Side-chain swaps in an antibody Fv designed against a bacterial RidA family protein

The target was a bacterial RidA family protein: MKQAIFSSKAPQPMGAYSPAVKVGDWIFISGQGPEDPVTHEVKGTTIEEQTKYTVENVLAILAEAGGKPEDVVQVHVFLQDLNDFARFNQVYAQYFPDPKPARATVGCNLINNIMIEIDAIAFTG

The starting antibody Fv was: VH: QVQLQESGPGLVKPSETLSLTCTVSGGSIKDKYLSWIRQPPGKGLEWIGYILDEGNTLYNPSLKSRVTISVDTSKKQFSLKLSSVTAADTAVYYCARWGIDPDLEPEEIWGQGTMVTVSS VL: QSALTQPASVSGSPGQSITISCTGTSSDVGKRGYFSWYQQHPGKAPKFMIYDATKRASGVSNRFSGSKSGNTASLTISGLQAEDEADYYCSSLAGLLNYAFGGGTKLTVL

Predicted structure:
């Protein structure tokens, strides 16, 4: 049976989704952006700042589900502008120990005119 | 503080392989972009390529068929090999490290450069 | 062949302000315009001066300032001094860390 996970340290969902779903040892974290957990306003004006806030939201939800950064096995990254890749990557890398999660990174339009959105899958077993 | 130092032969014969090493001291190469750049005498800067510490590379398309960049993480060194050199490859060769530091600021550090002359 | 266009030379008198331009295509500079500026004296490595189009690197005099508009970055040097005589390069960081360099501008202080 799947379990919805909510964290007061990450934004409440603004649509028909859960912040995370836990199934046994697996944790599936919905796409997060750089929104403030309380006000829902976009935080940060640079890709470096928005990457930081986005990853912190992902990790806050992960922690509520009982996971740690080293438990993340897959990540999808959605960039508004692929020219931000190197800068995003430098900030992102600071949050995950080796071995790094599997990852796809693509360019696309994003809701709320944010620069970056990230989802993740973790395994705690 | 982080320092980069190029080393290698200053003279290379035509058709041979140019080989240089950059040693990084006073800092980490983990998750940093490690680049080679060259500057022919009296001319501008030309990017050659980069390597990440896990081995992923990207090369300038105009040089790609002749370039190999490699890294030795245990020695904090990365290397350039440029095959089949001609006089056109005579240049000052620089290494550089680029990344975002923990306070979210870009940091770009260059070596002092080493002159390589291709001559018979 | 430079992906970014700079004037070949500029000149000014001590105490004046001068501006050096650097223009690329949208693909060379992207939406963010991650321009950098370097100063190079003869026989020396390039010195990192300006990043993100407008921010001074550590230890760089406030006489050096950067700006951008569209696909063009500008380096302004105020209170021109003899030691400012050098070559100036711009760069743009695009995509997967492709450096696009300008061809360089020789600044002469008269």
């Amino acid at each position: 049976m799947k379990q919805a996970i909510f964290s007061s340290k990450a934004p409440q969902p603004m649509g028909a989704y859960s912040p995370a779903v836990k199934v046994g040892d697996w944790i599936f974290i919905s796409g997060q952006g750089p929104e403030d957990p309380v006000t829902h306003e976009v935080k940060g004006t640079t890709i470096e700042e928005q990457t930081k806030y986005t990853v912190e939201n992902v990790l806050a939800i992960l922690a509520e589900a009982g996971g740690k950064p080293e438990d993340v096995v897959q990540v999808h990254v959605f960039l508004q502008d692929l020219n931000d890749f190197a800068r995003f990557n430098q900030v992102y890398a600071q949050y995950f120990p080796d071995p790094k999660p599997a990852r796809a990174t693509v360019g696309c339009n994003l809701i709320n005119n944010i620069m970056i959105e990230i989802d993740a899958i973790a395994f705690t077993g | 503080q982080v320092q980069l130092q190029e080393s290698g032969p200053g003279l290379v014969k035509p058709s041979e392989t140019l080989s240089l090493t950059c040693t990084v001291s006073g800092g980490s190469i983990k998750d940093k972009y490690l680049s080679w750049i060259r500057q022919p005498p009296g001319k501008g800067l030309e990017w050659i390529g980069y390597i990440l510490d896990e081995g992923n590379t990207l090369y300038n398309p105009s040089l790609k068929s002749r370039v190999t960049i490699s890294v030795d993480t245990s020695k904090k060194q990365f290397s350039l090999k440029l095959s089949s050199v001609t006089a056109a490859d005579t240049a000052v060769y620089y290494c550089a490290r680029w990344g975002i530091d923990p306070d979210l600021e870009p940091e770009e550090i260059w070596g002092q450069g080493t002159m390589v002359t291709v001559s018979s | 062949q430079s992906a970014l266009t700079q004037p070949a030379s500029v000149s000014g008198s001590p105490g004046q302000s001068i501006t050096i331009s650097c223009t690329g295509t949208s693909s060379d500079v992207g939406k963010r315009g991650y321009f950098s500026w370097y100063q190079q004296h003869p026989g020396k490595a390039p010195k990192f001066m300006i990043y993100d189009a407008t921010k001074r690197a550590s230890g760089v005099s406030n006489r050096f300032s950067g700006s951008k508009s569209g696909n063009t970055a500008s380096l302004t040097i105020s209170g021109l001094q003899a030691e400012d005589e050098a070559d100036y390069y711009c760069s743009s960081l695009a995509g997967l860390l492709n450096y696009a360099f300008g061809g360089g501008t020789k600044l002469t202080v008269l």

Everything said here about structures and outcomes came from computational prediction, and none of it was measured.

1. The first mutant was H:Y33P (H: and L: mark the binder's heavy and light chains, each numbered sequentially, and target residues have no prefix). In the starting design, our first baseline, this CDR-H1 tyrosine lay against the target's helical residues A86 and Q90 and hydrogen-bonded to N89. The mutant was far inferior by the score and was dropped. It could not be placed reliably on the target, so there were no new contacts to read. Proline has neither the aromatic ring nor the hydroxyl, and it may also have distorted the backbone.

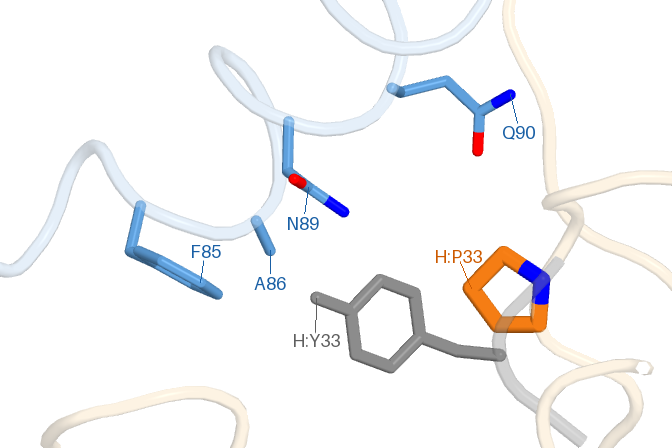
H:Y33P is shown with the old side chain in gray, the new one in orange, and target residues F85, A86, N89 and Q90 in blue. These views use one predicted model apiece and draw its polar contacts as dashes; the text follows the consensus of the predictions, so the two can differ.

2. Next came H:Y33W/L:D52P, which changed the same tyrosine along with a CDR-L2 aspartate that formed a salt bridge with target R87 while sitting near the like-charged E48. By the score, this pair was far inferior to the baseline. No trustworthy arrangement of the complex emerged. Tryptophan may have been too bulky, and proline could not supply the salt bridge, but the two effects could not be separated.

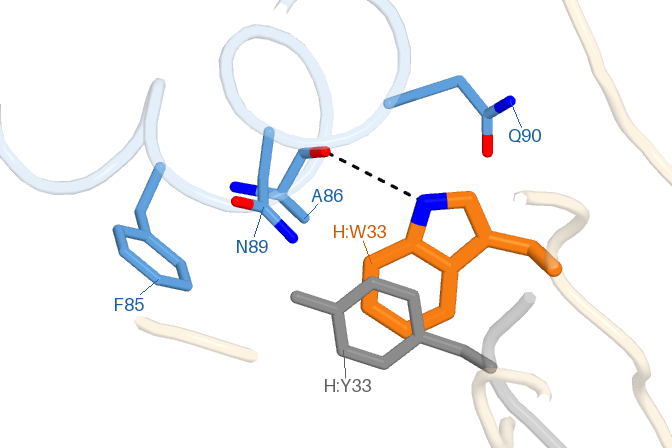
H:Y33W is shown beside target F85, A86, N89 and Q90.

3. H:W98F/L:L93F introduced two phenylalanines. The CDR-H3 tryptophan had rested on target A86, R87 and Q90, whereas the CDR-L3 leucine only grazed R87. The result was inferior by the score, and the baseline stood. The mutant's placement was too uncertain to interpret. A smaller ring may have covered the helix less well, or the larger light-chain residue may have crowded its neighbours.

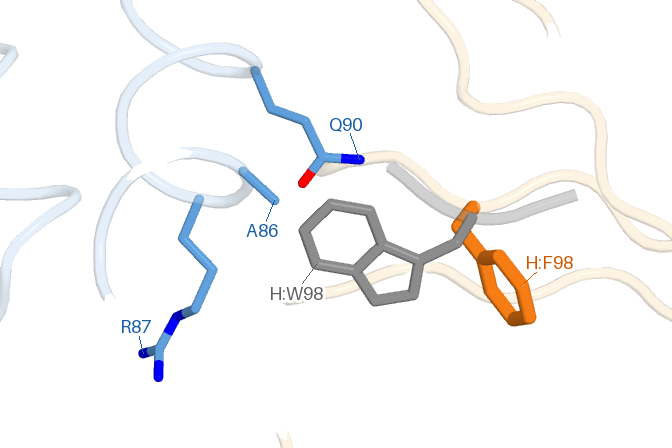
H:W98F appears with target A86, R87 and Q90.

4. L:R32Y was a single swap in CDR-L1. The arginine had formed a salt bridge with target D84, hydrogen-bonded to Q80, and leaned against D81, D84 and M115. This mutant proved far inferior by the score. Although it yielded no dependable model of the complex, the chemistry suggested a reason: a patch with two aspartates suits a flexible, positive side chain, and tyrosine is stiff and neutral.

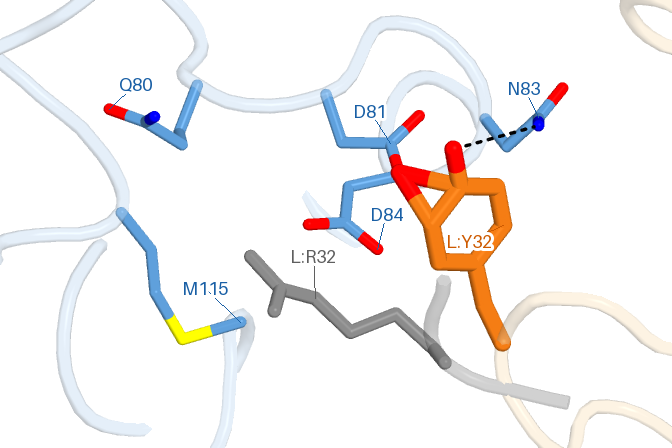
L:R32Y is shown among target Q80, D81, N83, D84 and M115.

5. L:R32Y/L:D52Q combined that swap with a change to the aspartate that paired with target R87 and lay close to E48. Again the score put the mutant far below the baseline, which remained the starting design. Its position on the target was unresolved. Any relief of repulsion from E48 apparently failed to make up for removing the charges behind both salt bridges.

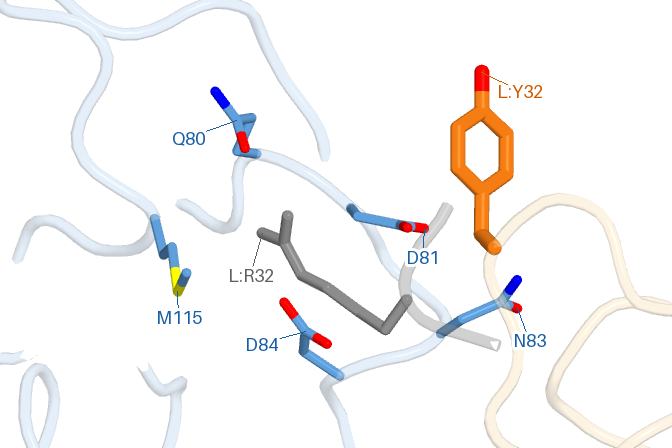
L:R32Y, with the mutant laid onto the earlier design's pose, is shown near target Q80, D81, N83, D84 and M115.

6. L:L96Q replaced a CDR-L3 leucine that touched target F85. The mutant was about level by the score and was not adopted. Glutamine lay against F85 too, which suggested that this contact did not strictly need a hydrophobic side chain.

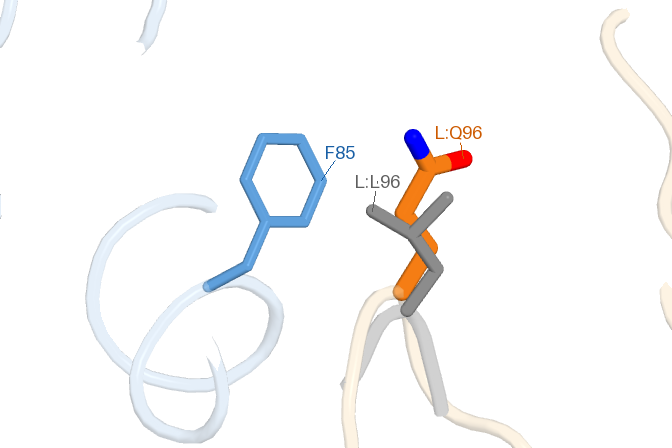
L:L96Q is shown next to target F85.

7. H:E54Q changed a CDR-H2 glutamate that had no persistent contact with the target. It was superior by the score and became the baseline. The glutamine made only glancing contact with target D98 and K100. A plausible explanation was electrostatic: the swap removed a negative charge near D98, in a part of the binder that already carried H:D31 and H:D53, while keeping nearly the same shape.

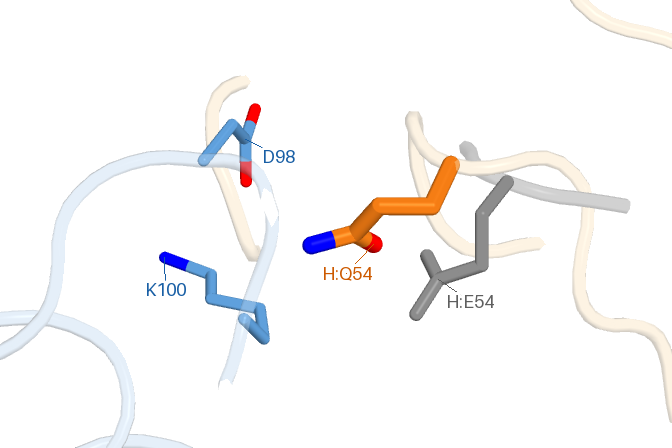
H:E54Q appears with target D98 and K100.

8. On that background came H:L52H/L:Y34Q. The CDR-H2 leucine had no regular partner on the target, while the CDR-L1 tyrosine hydrogen-bonded to D84 and pressed against D84 and R87. The pair was far inferior by the score and was discarded. The prediction did not settle on a reliable complex. Loss of the tyrosine's ring and hydroxyl was a likely cause, though the histidine could have contributed.

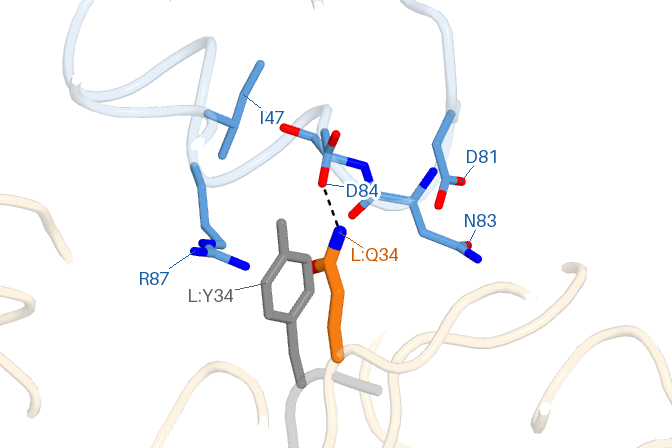
L:Y34Q is shown with target I47, D81, N83, D84 and R87.

9. H:P106I/L:G30E replaced a CDR-H3 proline that sat against target R87 and a CDR-L1 glycine that brushed D81 and N83. By the score this mutant was superior, and both swaps were carried forward. The isoleucine only skimmed E48 and R87, and the glutamate made no lasting target contact. Nearby, L:R32 gained a salt bridge with D81 but gave up its hydrogen bond to Q80 and its contact with M115, and L:K31 lost its backbone hydrogen bond to D81. Replacing proline or glycine alters backbone freedom, so the benefit may have come from loops resettling. Neither swap could be credited alone.

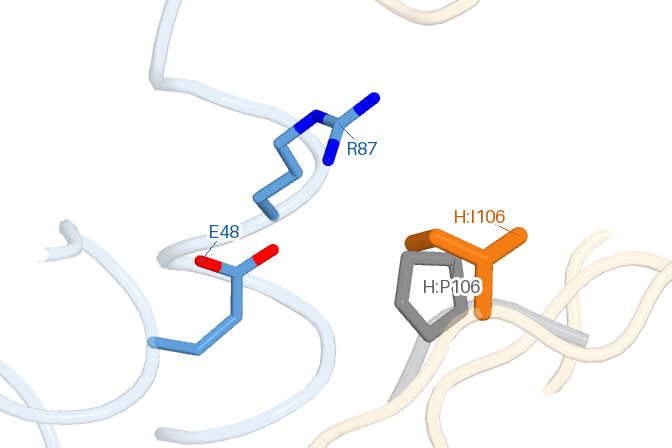
H:P106I is shown near target E48 and R87.

10. L:F35R changed a phenylalanine at the end of CDR-L1 that did not consistently touch the target. It came out far inferior by the score, with no credible placement of the binder. The ring probably helped pack the light domain beneath L:R32 and L:Y34, in a space where a charge would be hard to accommodate.

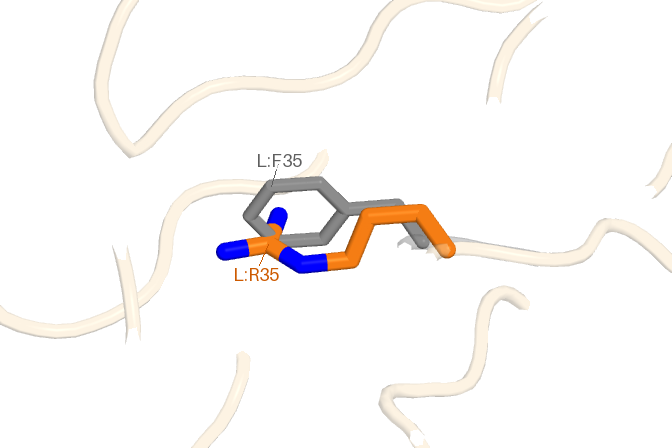
L:F35R is shown with no target residue close enough to draw.

11. L:F35R/L:A94K repeated that swap and added one at a CDR-L3 alanine that lightly touched target N83. This too was far inferior by the score, leaving the baseline unchanged. The complex was again too uncertain to read. Since L:F35R had been so damaging alone, all that could be said of the lysine was that it provided no rescue.

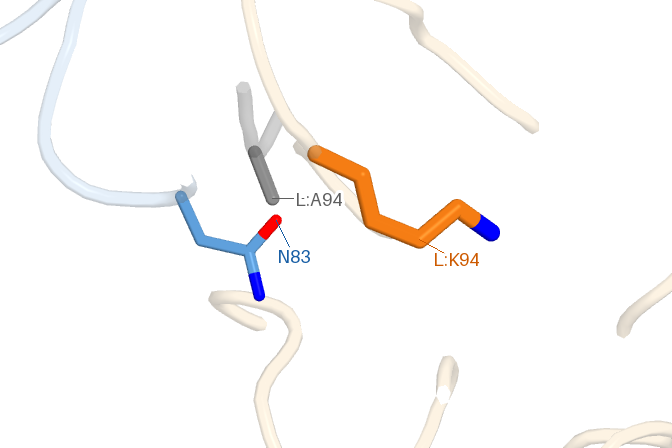
L:A94K appears beside target N83.

12. In L:Y34W/L:G95R, the outgoing tyrosine had hydrogen-bonded to target D84 and rested on R87, and the CDR-L3 glycine had made backbone-to-backbone hydrogen bonds with N83 and A86. The score rated the mutant far inferior. Tryptophan lay against D84 and R87 without the hydrogen bond. Arginine reached L82 and N83 and kept the backbone bond to A86 but not the one to N83, while L:R32 no longer nestled against D84. The larger side chains seemed to disturb the polar fit here, though their shares of the loss were unknown.

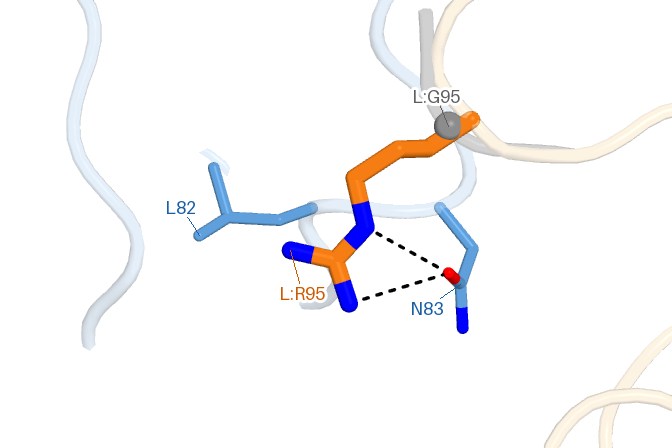
L:G95R is shown with target L82 and N83.

13. L:G95K changed only that glycine, with its backbone links to target N83 and A86. The mutant was inferior by the score and was set aside. Lysine contacted L82 and N83 and had a backbone hydrogen bond to N83, but the original backbone-to-backbone pairing was gone. Both mutants at this position fitted the idea that glycine let the loop approach the helix in a way that a long, positive side chain did not.

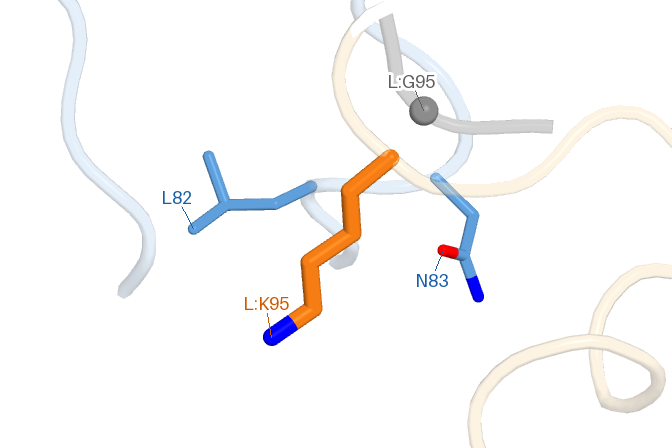
L:G95K is shown with target L82 and N83.

14. H:L104Q swapped a CDR-H3 leucine that lay along target E48 and E49. By the score, it was far inferior to the baseline. Glutamine kept only the E48 contact, and H:I100 lost its contact with V91, although H:Y33 and H:W98 now touched Q90 and H:I100 gained a backbone hydrogen bond to it. Glutamates have nonpolar stems beneath their charged tips, and leucine may have covered these better than a polar amide did.

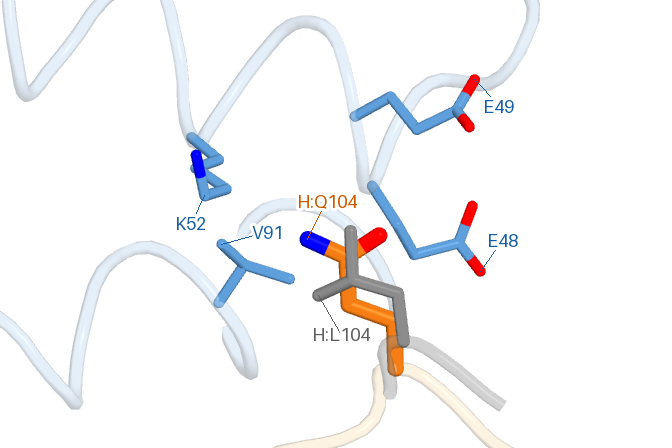
H:L104Q appears with target E48, E49, K52 and V91.

15. H:L104I exchanged the same leucine, on target E48 and E49, for its isomer. This mutant was also far inferior by the score, so leucine stayed. Isoleucine still touched both glutamates, the same Q90 contacts appeared as with glutamine, and L:G95 lost its backbone bond to A86. The local contacts did not explain so large a drop. Hydrophobicity was evidently not enough, and leucine's particular shape may have set how the binder sat on the target.

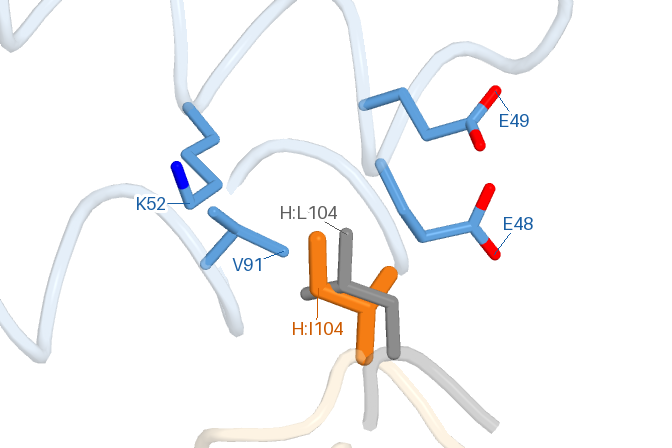
H:L104I appears with target E48, E49, K52 and V91.

16. L:Y99D replaced a CDR-L3 tyrosine that had no sustained contact with the target. The mutant was superior by the score and took over as the baseline. Aspartate made no such contact either. Elsewhere, L:R32 recovered its hydrogen bond to target Q80 and L:Y34 settled against D84, while L:G95 lost its backbone bond to A86 and L:L97 drew away from that residue. The effect was presumably indirect, perhaps a shift that favored the contacts of CDR-L1 over those of CDR-L3.

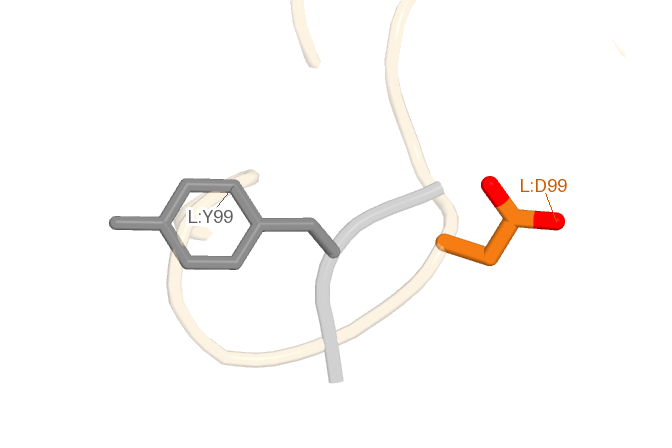
L:Y99D is shown with no target residue close enough to draw.

17. L:L93F now came on its own, at a leucine that just reached target N83 in this baseline. It was far inferior by the score and was not kept. Phenylalanine grazed A86 and R87, and the contacts of L:G95 and L:L97 with A86 returned, but L:R32 lost its hydrogen bond to Q80. The ring may have partly reversed the preceding shift. This swap could therefore have contributed to the loss in mutant 3, though the background there was different.

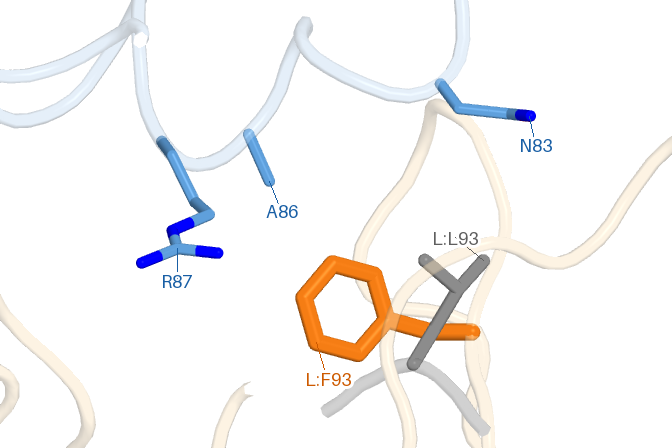
L:L93F is shown near target N83, A86 and R87.

The best design overall was mutant 16, which carried H:E54Q/H:P106I/L:G30E/L:Y99D. It was far superior to the start by the score, and its interface was predicted with moderate confidence. Its sequence was: VH: QVQLQESGPGLVKPSETLSLTCTVSGGSIKDKYLSWIRQPPGKGLEWIGYILDQGNTLYNPSLKSRVTISVDTSKKQFSLKLSSVTAADTAVYYCARWGIDPDLEIEEIWGQGTMVTVSS VL: QSALTQPASVSGSPGQSITISCTGTSSDVEKRGYFSWYQQHPGKAPKFMIYDATKRASGVSNRFSGSKSGNTASLTISGLQAEDEADYYCSSLAGLLNDAFGGGTKLTVL

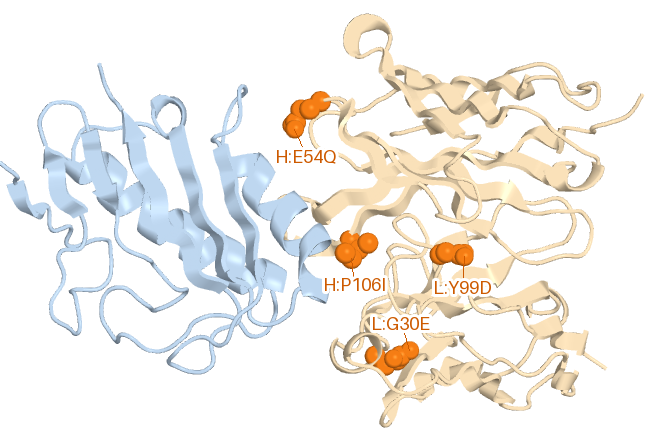
The whole final complex is shown with the target in pale blue, the binder in pale orange, and the side chains that differ from the start as orange spheres.

So what did this target want from a binder? At its acidic patch, the predictions favored a positive side chain, L:R32, pairing with D81 and D84 and hydrogen-bonding to Q80, beside a tyrosine, L:Y34, that bonded to D84 and lay on R87. Along the helix from A86 to Q94, they favored aromatic and aliphatic cover from H:Y33, H:W98 and H:I100. Over E48 and E49 they preferred leucine at H:104 to either glutamine or isoleucine. Salt bridges completed the modelled interface, joining H:K30 to D98, H:D31 to K100, and L:D52 to R87. The evidence was uneven, since H:K30, H:D31 and H:I100 were never swapped, and H:W98, L:Y34 and L:D52 changed only in double mutants.

The predictions argued against proline at H:33, tyrosine in place of L:R32, arginine in place of L:F35, a bulky ring at L:93, and long positive side chains in place of L:G95. The gains in predicted binding came from the margins, through removing a negative charge near target D98 and altering loop residues beside or behind the main contacts, while the central side chains were left in place.